Designing a minibinder against an archaeal class IV adenylate cyclase

The target is a class IV adenylate cyclase from Archaea.

Target sequence: MLEIEVKILDIDTRAVENRLLELGAQKVFDGKVCTVFYDFPDGRLSREDKTLRLRTKGSVAEFTFKRKLSTEGAKIAYEQEVCVSNYETMRTILRRLGFQELSGVEKTRTSYVLGAVHVDIDTLPGIPTFLEVEAPDQSTLESIVVLLGFTMRDAKPWTGKEVRDHYNRQKPYGPSGTVRE

Starting binder sequence: NERQKLIMAQINAAMYLIKKGDDEGIERLVALAKNEKNKFLLIIIRGTFEYAGRPFPFQEELEKLQ

Computed backbone of the complex, before any changes:
Amino acid sequence: MLEIEVKILDIDTRAVENRLLELGAQKVFDGKVCTVFYDFPDGRLSREDKTLRLRTKGSVAEFTFKRKLSTEGAKIAYEQEVCVSNYETMRTILRRLGFQELSGVEKTRTSYVLGAVHVDIDTLPGIPTFLEVEAPDQSTLESIVVLLGFTMRDAKPWTGKEVRDHYNRQKPYGPSGTVRE
Amino acid sequence: NERQKLIMAQINAAMYLIKKGDDEGIERLVALAKNEKNKFLLIIIRGTFEYAGRPFPFQEELEKLQ
């Protein structure tokens, strides 16, 4: 499935949620999302613009492959996702296949839908609340970004890792959460 | 805007059918879009046609809206 998305950093959550509700968006998730990323020890997937992750959303475990295709204005990616019946068994399978488990990411997410458009509001420790806006085409993406009160200059064609790396580079020296892809 | 919210709910219901491979979802979107004058709603409906891999039949009507 082809996905086109952007991130919009450091948002006013209540203002954005009010706009989503005015547009008629339906809330479809609100809770913790715990994600673990996988790669070979030599970083092969990352070098090929691929992401492999296993995550939980409440009681549901999801296994996802993504391949980034373009980042001109928006992140365009191929994505395939399945639910898995047993999270720990899937972790064991990945380890036995030679994948290295990277540092996990825990976030709070609130998700809204507007037809084929998905808008996620994400909060992670040490990272200001940000949006992910995903649309089936560029024109729809741009329209939603504007209707939510932003411009495409606010929109970053970034992966989740790039968001985390951006804020990690700004942290002072000392104890803080470490965020890995 | 209660009308917009009701139409959005119908769009989301049509999306559910499309995700299950039920062509009734497309037929519902055509009906919702046919005489719709709200540009935002037409943009959202066009996006659902793009998701479904189907050509949007009201592009000229959409382009005439402000």

All structures here, and all verdicts on whether a swap helps, hurts or leaves binding alone, are computed rather than measured.

1. K5N, in helix 1 of the starting binder (the first template), is predicted to destabilize the complex severely. Lys5 only grazes the target's Leu21 and Gly24, yet the mutant has no reliable binding mode. Such slight contacts don't explain the loss. One possibility is that asparagine, a much poorer helix former than lysine, unsettles the beginning of the helix. The template keeps Lys5.

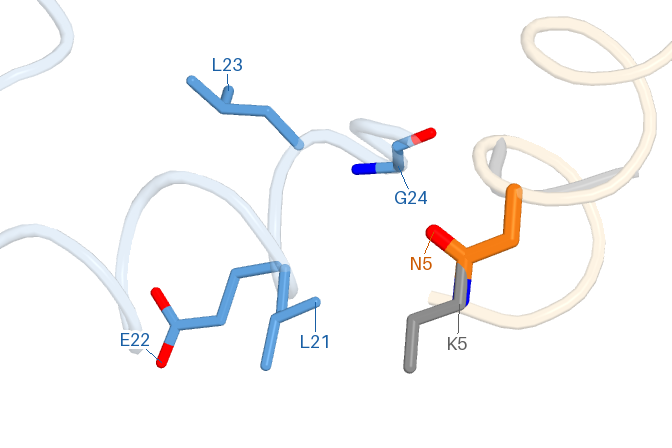
K5N overlaid on the template's pose near target Leu21 to Gly24, with the old side chain gray, the new one orange and target residues blue. Here and below, any dashes link polar atoms that lie close in one sampled model; a bond that most other predictions lack is treated as absent in the text.

2. With F40M, in helix 3, predicted affinity falls sharply. Phe40 rests against Leu23 and Leu147, both in helices of the target, and with methionine there the binder cannot be placed with confidence. Methionine is hydrophobic too, so the leucines probably need something more specific, such as the broad, rigid face of a ring.

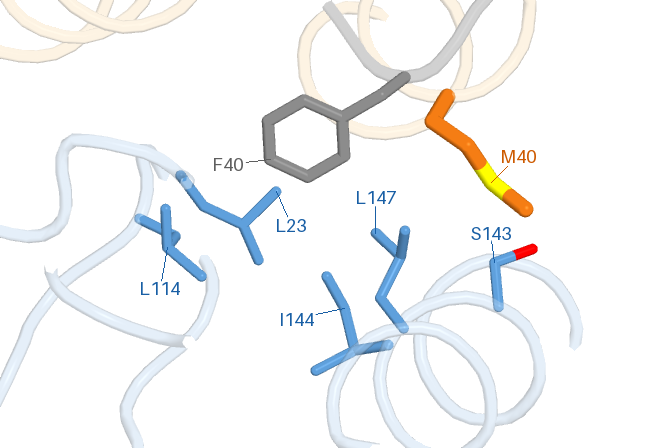
F40M among the target's Leu23, Leu114, Ile144 and Leu147.

3. F40L also has a strongly negative predicted effect. Again no dependable pose replaces the one in which the ring meets target Leu23 and Leu147. Leucine is shorter than phenylalanine and may be unable to span the pair. With both a flexible and a branched substitute faring badly, size and shape appear to matter, and Phe40 stays.

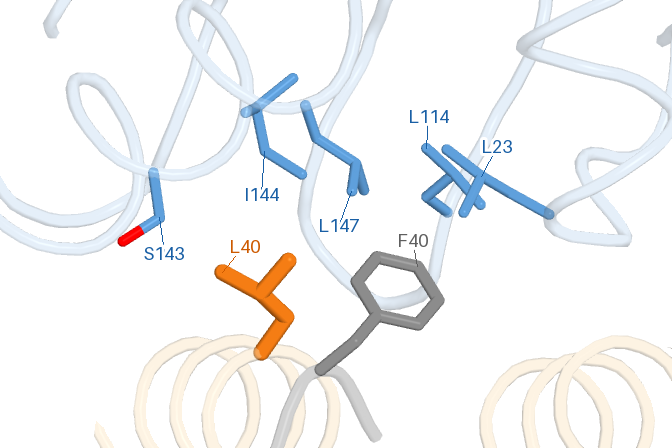
F40L, with target Leu23, Leu114, Ile144 and Leu147 around it.

4. E50Q, further along helix 3, is predicted to stabilize the complex. Glu50 lies against Pro136 and Asp137 in a target loop, which brings two negative charges close together. Glutamine has nearly the same shape and keeps both contacts, but it is neutral, so relief of repulsion is the likely source of the gain. This mutant becomes the template.

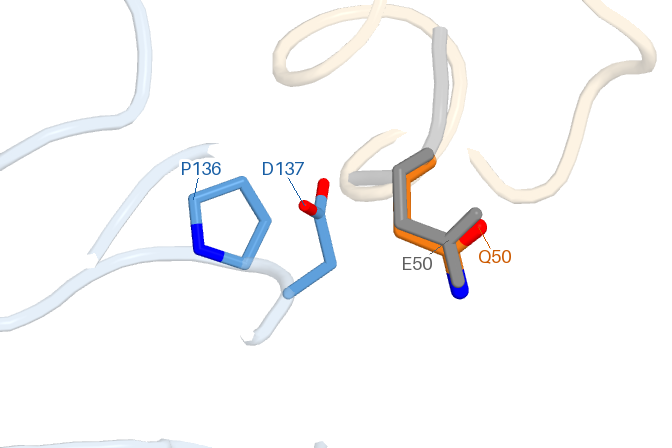
E50Q beside the target's Pro136 and Asp137.

5. T48R, in helix 3, sends predicted affinity far down. Thr48 sits against target Gly115, whereas the arginine mutant finds no convincing pose. Glycine has no side chain, so touching it means approaching the target's backbone closely. There is probably too little room for a long, charged residue, and the swap is dropped.

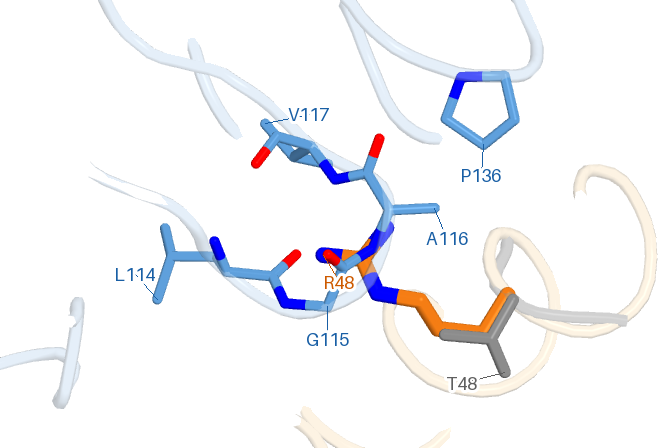
T48R superimposed on the template's pose, with target Leu114 to Val117 and Pro136.

6. For T48S, the predicted effect is positive. Serine keeps threonine's hydroxyl and gives up its methyl group, and the packing against target Gly115 dwindles to a light brush with Gly115 and Ala116. No strong new contact accounts for the gain, though a smaller residue may let the helix settle more comfortably beside this loop. Ser48 joins Gln50 in the template.

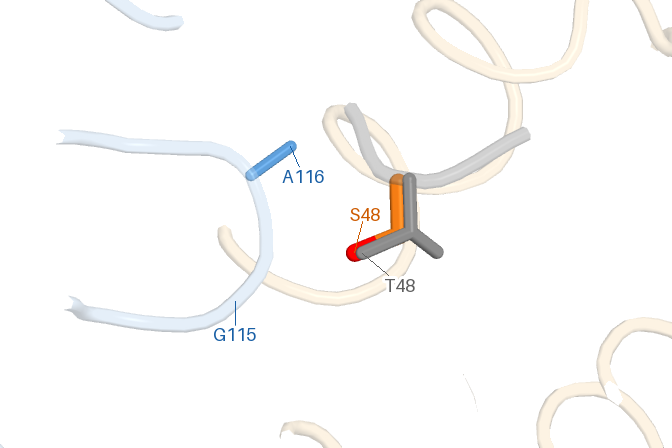
T48S next to Gly115 and Ala116 of the target.

7. G47K, in helix 3, is predicted to destabilize the complex greatly. Gly47 lies just within reach of the target's Ala116, Pro136, Asp137 and Thr140, and with lysine the modelled arrangement becomes unreliable. A positive charge near Asp137 might look attractive, but the gap over this glycine is probably too shallow to hold a lysine.

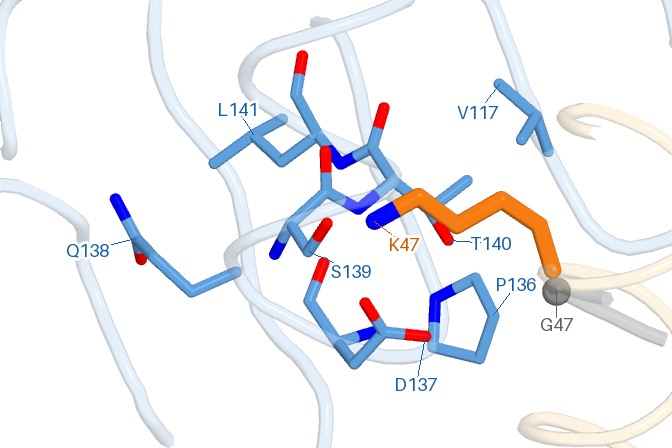
G47K placed on the template's pose, with target residues including Pro136, Asp137 and Thr140.

8. Predicted affinity falls steeply with M8R, in helix 1. Met8 packs against target Gly24 and Leu114. Arginine keeps those contacts, leans on Leu23 and hydrogen bonds to the backbone of Glu22 and Leu23. Elsewhere, binder Ile43 gains contact with target Thr140, while binder Gln4 loses its hydrogen bond to the Leu23 backbone. The contacts alone would hardly suggest a large loss. Partly burying a charge beside Leu114 may cost more than the new bonds return, and Met8 is retained.

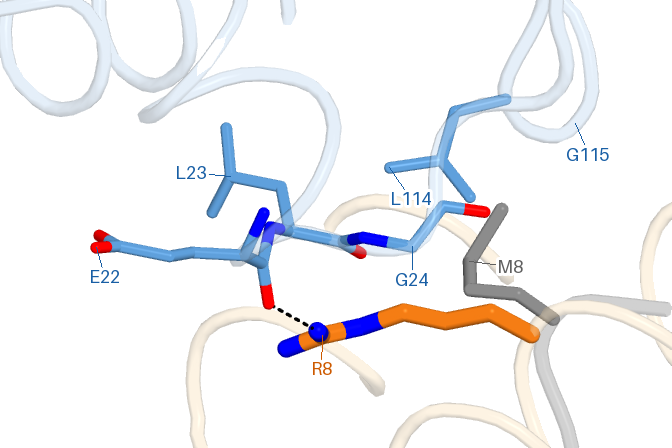
M8R with the target's Glu22, Leu23, Gly24 and Leu114.

9. Q4K, in helix 1, leaves predicted affinity about where it was. Gln4 hydrogen bonds to the backbone of target Leu23, while lysine simply rests against that residue. Either the bond is worth little or the packing makes up for it, which suggests that its loss is not the whole story for M8R. The template keeps Gln4.

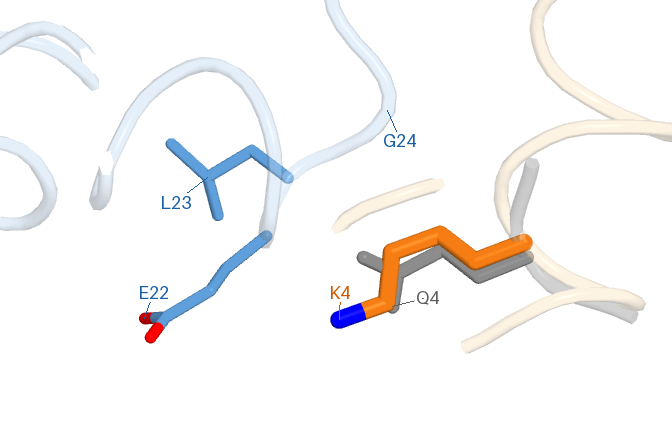
Q4K alongside target Glu22, Leu23 and Gly24.

10. The predicted effect of I11L, also in helix 1, is negative. Ile11 scarcely reaches target Gly115, and leucine makes fuller contact with it. However, binder Gln4 loses its bond to target Leu23, and binder Ile44 loses its packing against target Leu114. The closer local contact may nudge the rest of the binder out of position, so Ile11 remains.

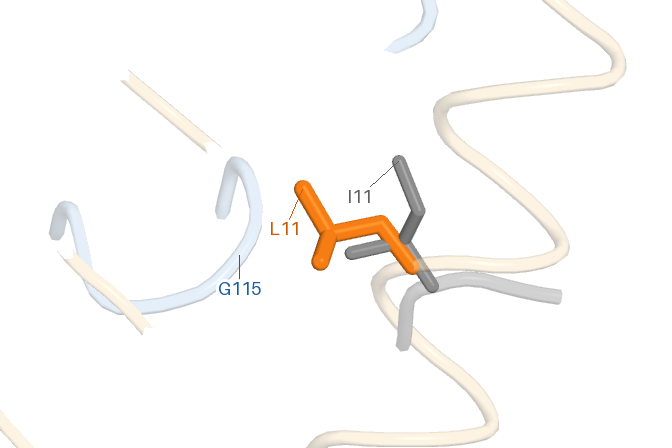
I11L near the target's Gly115.

11. S48A is predicted to be strongly destabilizing. Ser48 only skims target Gly115 and Ala116, yet removing its hydroxyl leaves no trustworthy pose. Taken with the threonine and arginine versions, this suggests that the position needs both small size and a hydroxyl. No hydrogen bond from Ser48 to the target is seen, so the hydroxyl's role remains unexplained.

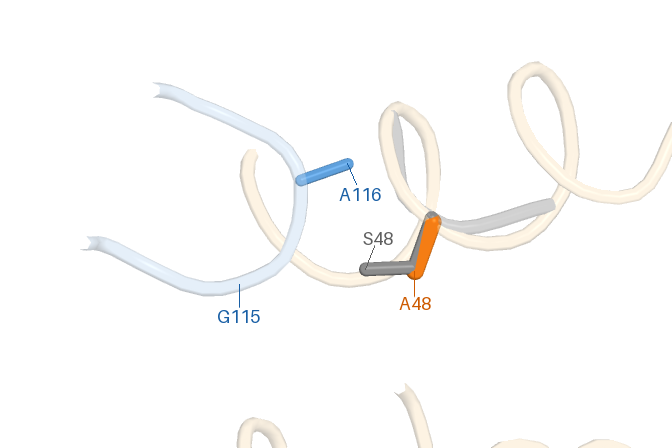
S48A overlaid on the template's pose beside target Gly115 and Ala116.

12. With M15L, in helix 1, predicted affinity falls. Both methionine and leucine lie against the target's Gly115 and Ala116, so the contacts offer no explanation. Perhaps branched leucine adapts less easily to this loop than a slender, flexible methionine does. The swap is not carried forward.

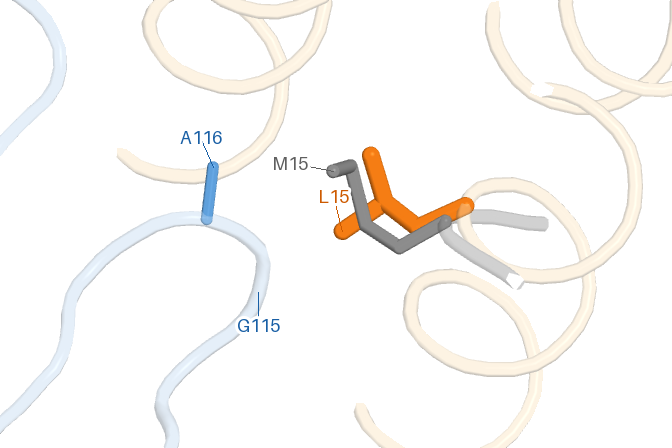
M15L by the target's Gly115 and Ala116.

13. G47E has a large negative predicted effect. Glycine's faint contacts with target Ala116, Pro136, Asp137 and Thr140 give way to a complex with no well-defined geometry. Repulsion from Asp137 could contribute, but lysine also fares very badly here with the opposite charge. Bulk is the simpler explanation for both.

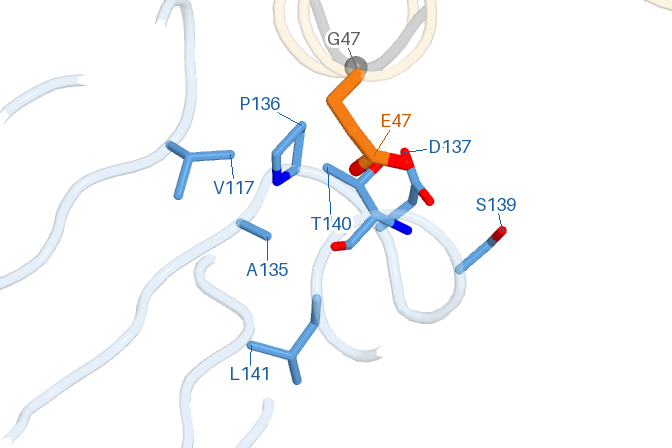
G47E set on the template's pose, with target residues including Pro136, Asp137 and Thr140.

14. F40L, I43S and I44W, made together in helix 3, are predicted to destabilize the complex heavily. In the template, Phe40 covers target Leu23 and Leu147, Ile43 meets target Ser143, and Ile44 fits against target Leu114 and Ile144. The mutant cannot be positioned reliably. Serine removes nonpolar surface and tryptophan may overfill its site, but F40L alone is already very damaging in an earlier template, so neither of the other swaps can be judged.

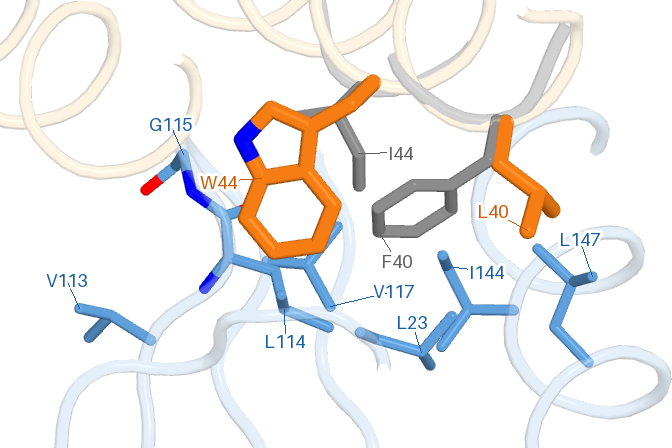
I44W and F40L on the template's pose, with target Leu23, Leu114, Ile144 and Leu147.

15. Combining N1D in the N-terminal loop with M15L and Q50M makes predicted affinity fall a long way. Asn1 brushes target Glu22, but Asp1 has no stable partner, and Leu15 loses methionine's contacts with target Gly115 and Ala116. Binder Asn12 no longer hydrogen bonds to the Gly115 backbone. Position 50 leaves target Pro136 and Asp137 for Glu22, which implies that the binder sits quite differently. M15L is unfavorable alone, but the blame for this larger loss can't be divided among the swaps.

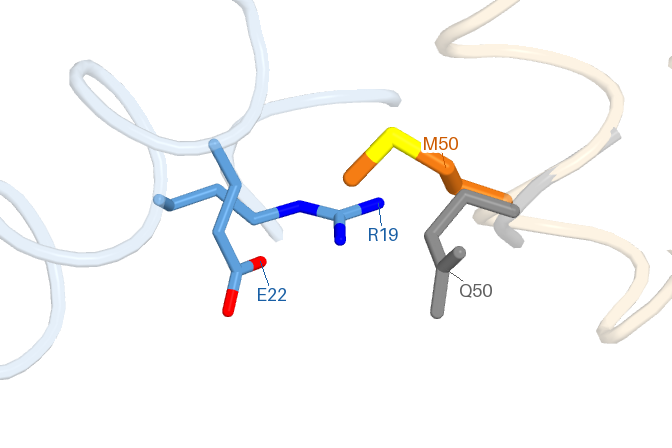
Q50M near target Arg19 and Glu22, with the template laid onto the mutant's pose.

16. With M15A, G47A and Q50V together, predicted affinity rises. Ala15 keeps contact with target Gly115 but gives up Ala116. Ala47 nestles against target Pro136 and Thr140, which glycine hardly reaches, and Val50 takes over glutamine's contacts with Pro136 and Asp137. Binder Asn12 gains a hydrogen bond to the backbone of target Gly24, binder Tyr51 gains packing against Pro136, and binder Gln4 loses its bond to target Leu23. A methyl group at 47 plausibly fills a space too tight for lysine or glutamate, but no swap is tested alone, so the credit belongs to the set. All three enter the template.

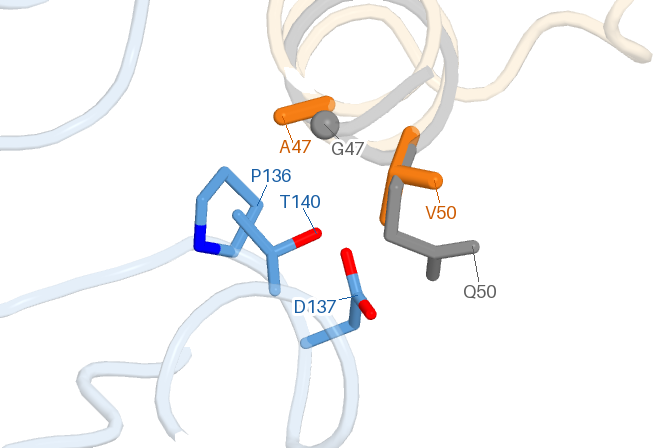
G47A and Q50V with the target's Pro136, Asp137 and Thr140.

17. The predicted effect of K5L is essentially neutral. In this template Lys5 lies against target Glu22, while leucine makes only glancing contact with Leu21 through Gly24. The positive charge therefore seems dispensable. Leucine and lysine both favor helices, which fits the idea that K5N harms the helix itself, although that swap is made in a different template. Lys5 stays.

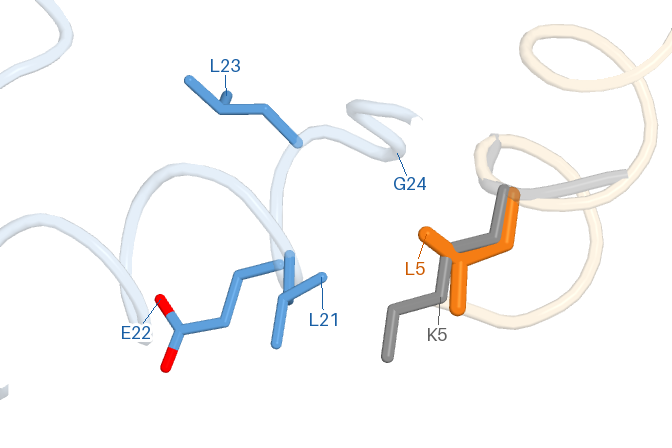
K5L beside target Leu21, Glu22, Leu23 and Gly24.

The best design overall is mutant 16, which carries M15A, G47A, T48S and E50V relative to the start. Its predicted affinity is far higher than the starting binder's, and its interface is modelled with confidence.

Final binder sequence: NERQKLIMAQINAAAYLIKKGDDEGIERLVALAKNEKNKFLLIIIRASFVYAGRPFPFQEELEKLQ

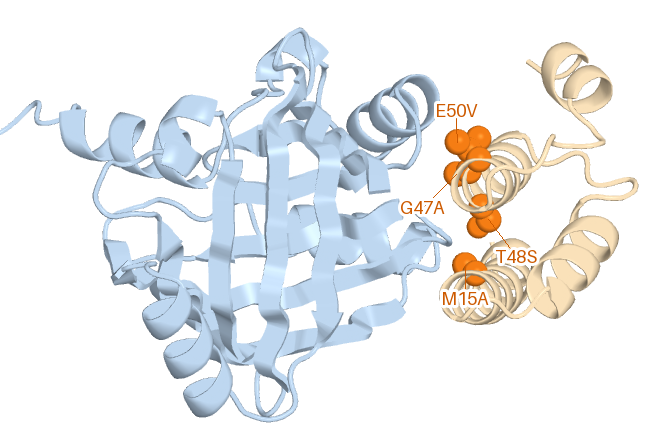
The whole final complex, with the target pale blue, the binder pale orange and the side chains that differ from the start as orange spheres.

What does this target want from a binder? The predictions favor a hydrophobic anchor on helix 3, with Phe40 across target Leu23 and Leu147, and Ile44 against target Leu114 and Ile144. Position 40 appears to need its ring, as neither methionine nor leucine can stand in. Further along, Ile43 meets target Thr140, Tyr51 covers target Met1 and Pro136, and Arg46 forms a salt bridge with target Asp137 and a hydrogen bond to Ser139. The case for binder residues 43, 44, 46 and 51 rests on modelled contacts, since none is swapped alone.

Where helix 3 passes the target's loops, the predictions favor small residues: glycine or alanine at 47, and serine at 48, where the hydroxyl seems to matter. Long, charged side chains are best avoided at both. Position 50 does better without a negative charge facing target Asp137, using glutamine or, in company with Ala15 and Ala47, valine.

On helix 1, the favored design has nonpolar Met8 against target Gly24 and Leu114, and Asn12 hydrogen bonding to the backbone of target Gly24 and Gly115. Position 4 accepts glutamine or lysine, and position 5 lysine or leucine. The predictions argue against asparagine at 5, arginine at 8 and leucine at 11 or 15, even where those side chains add contacts.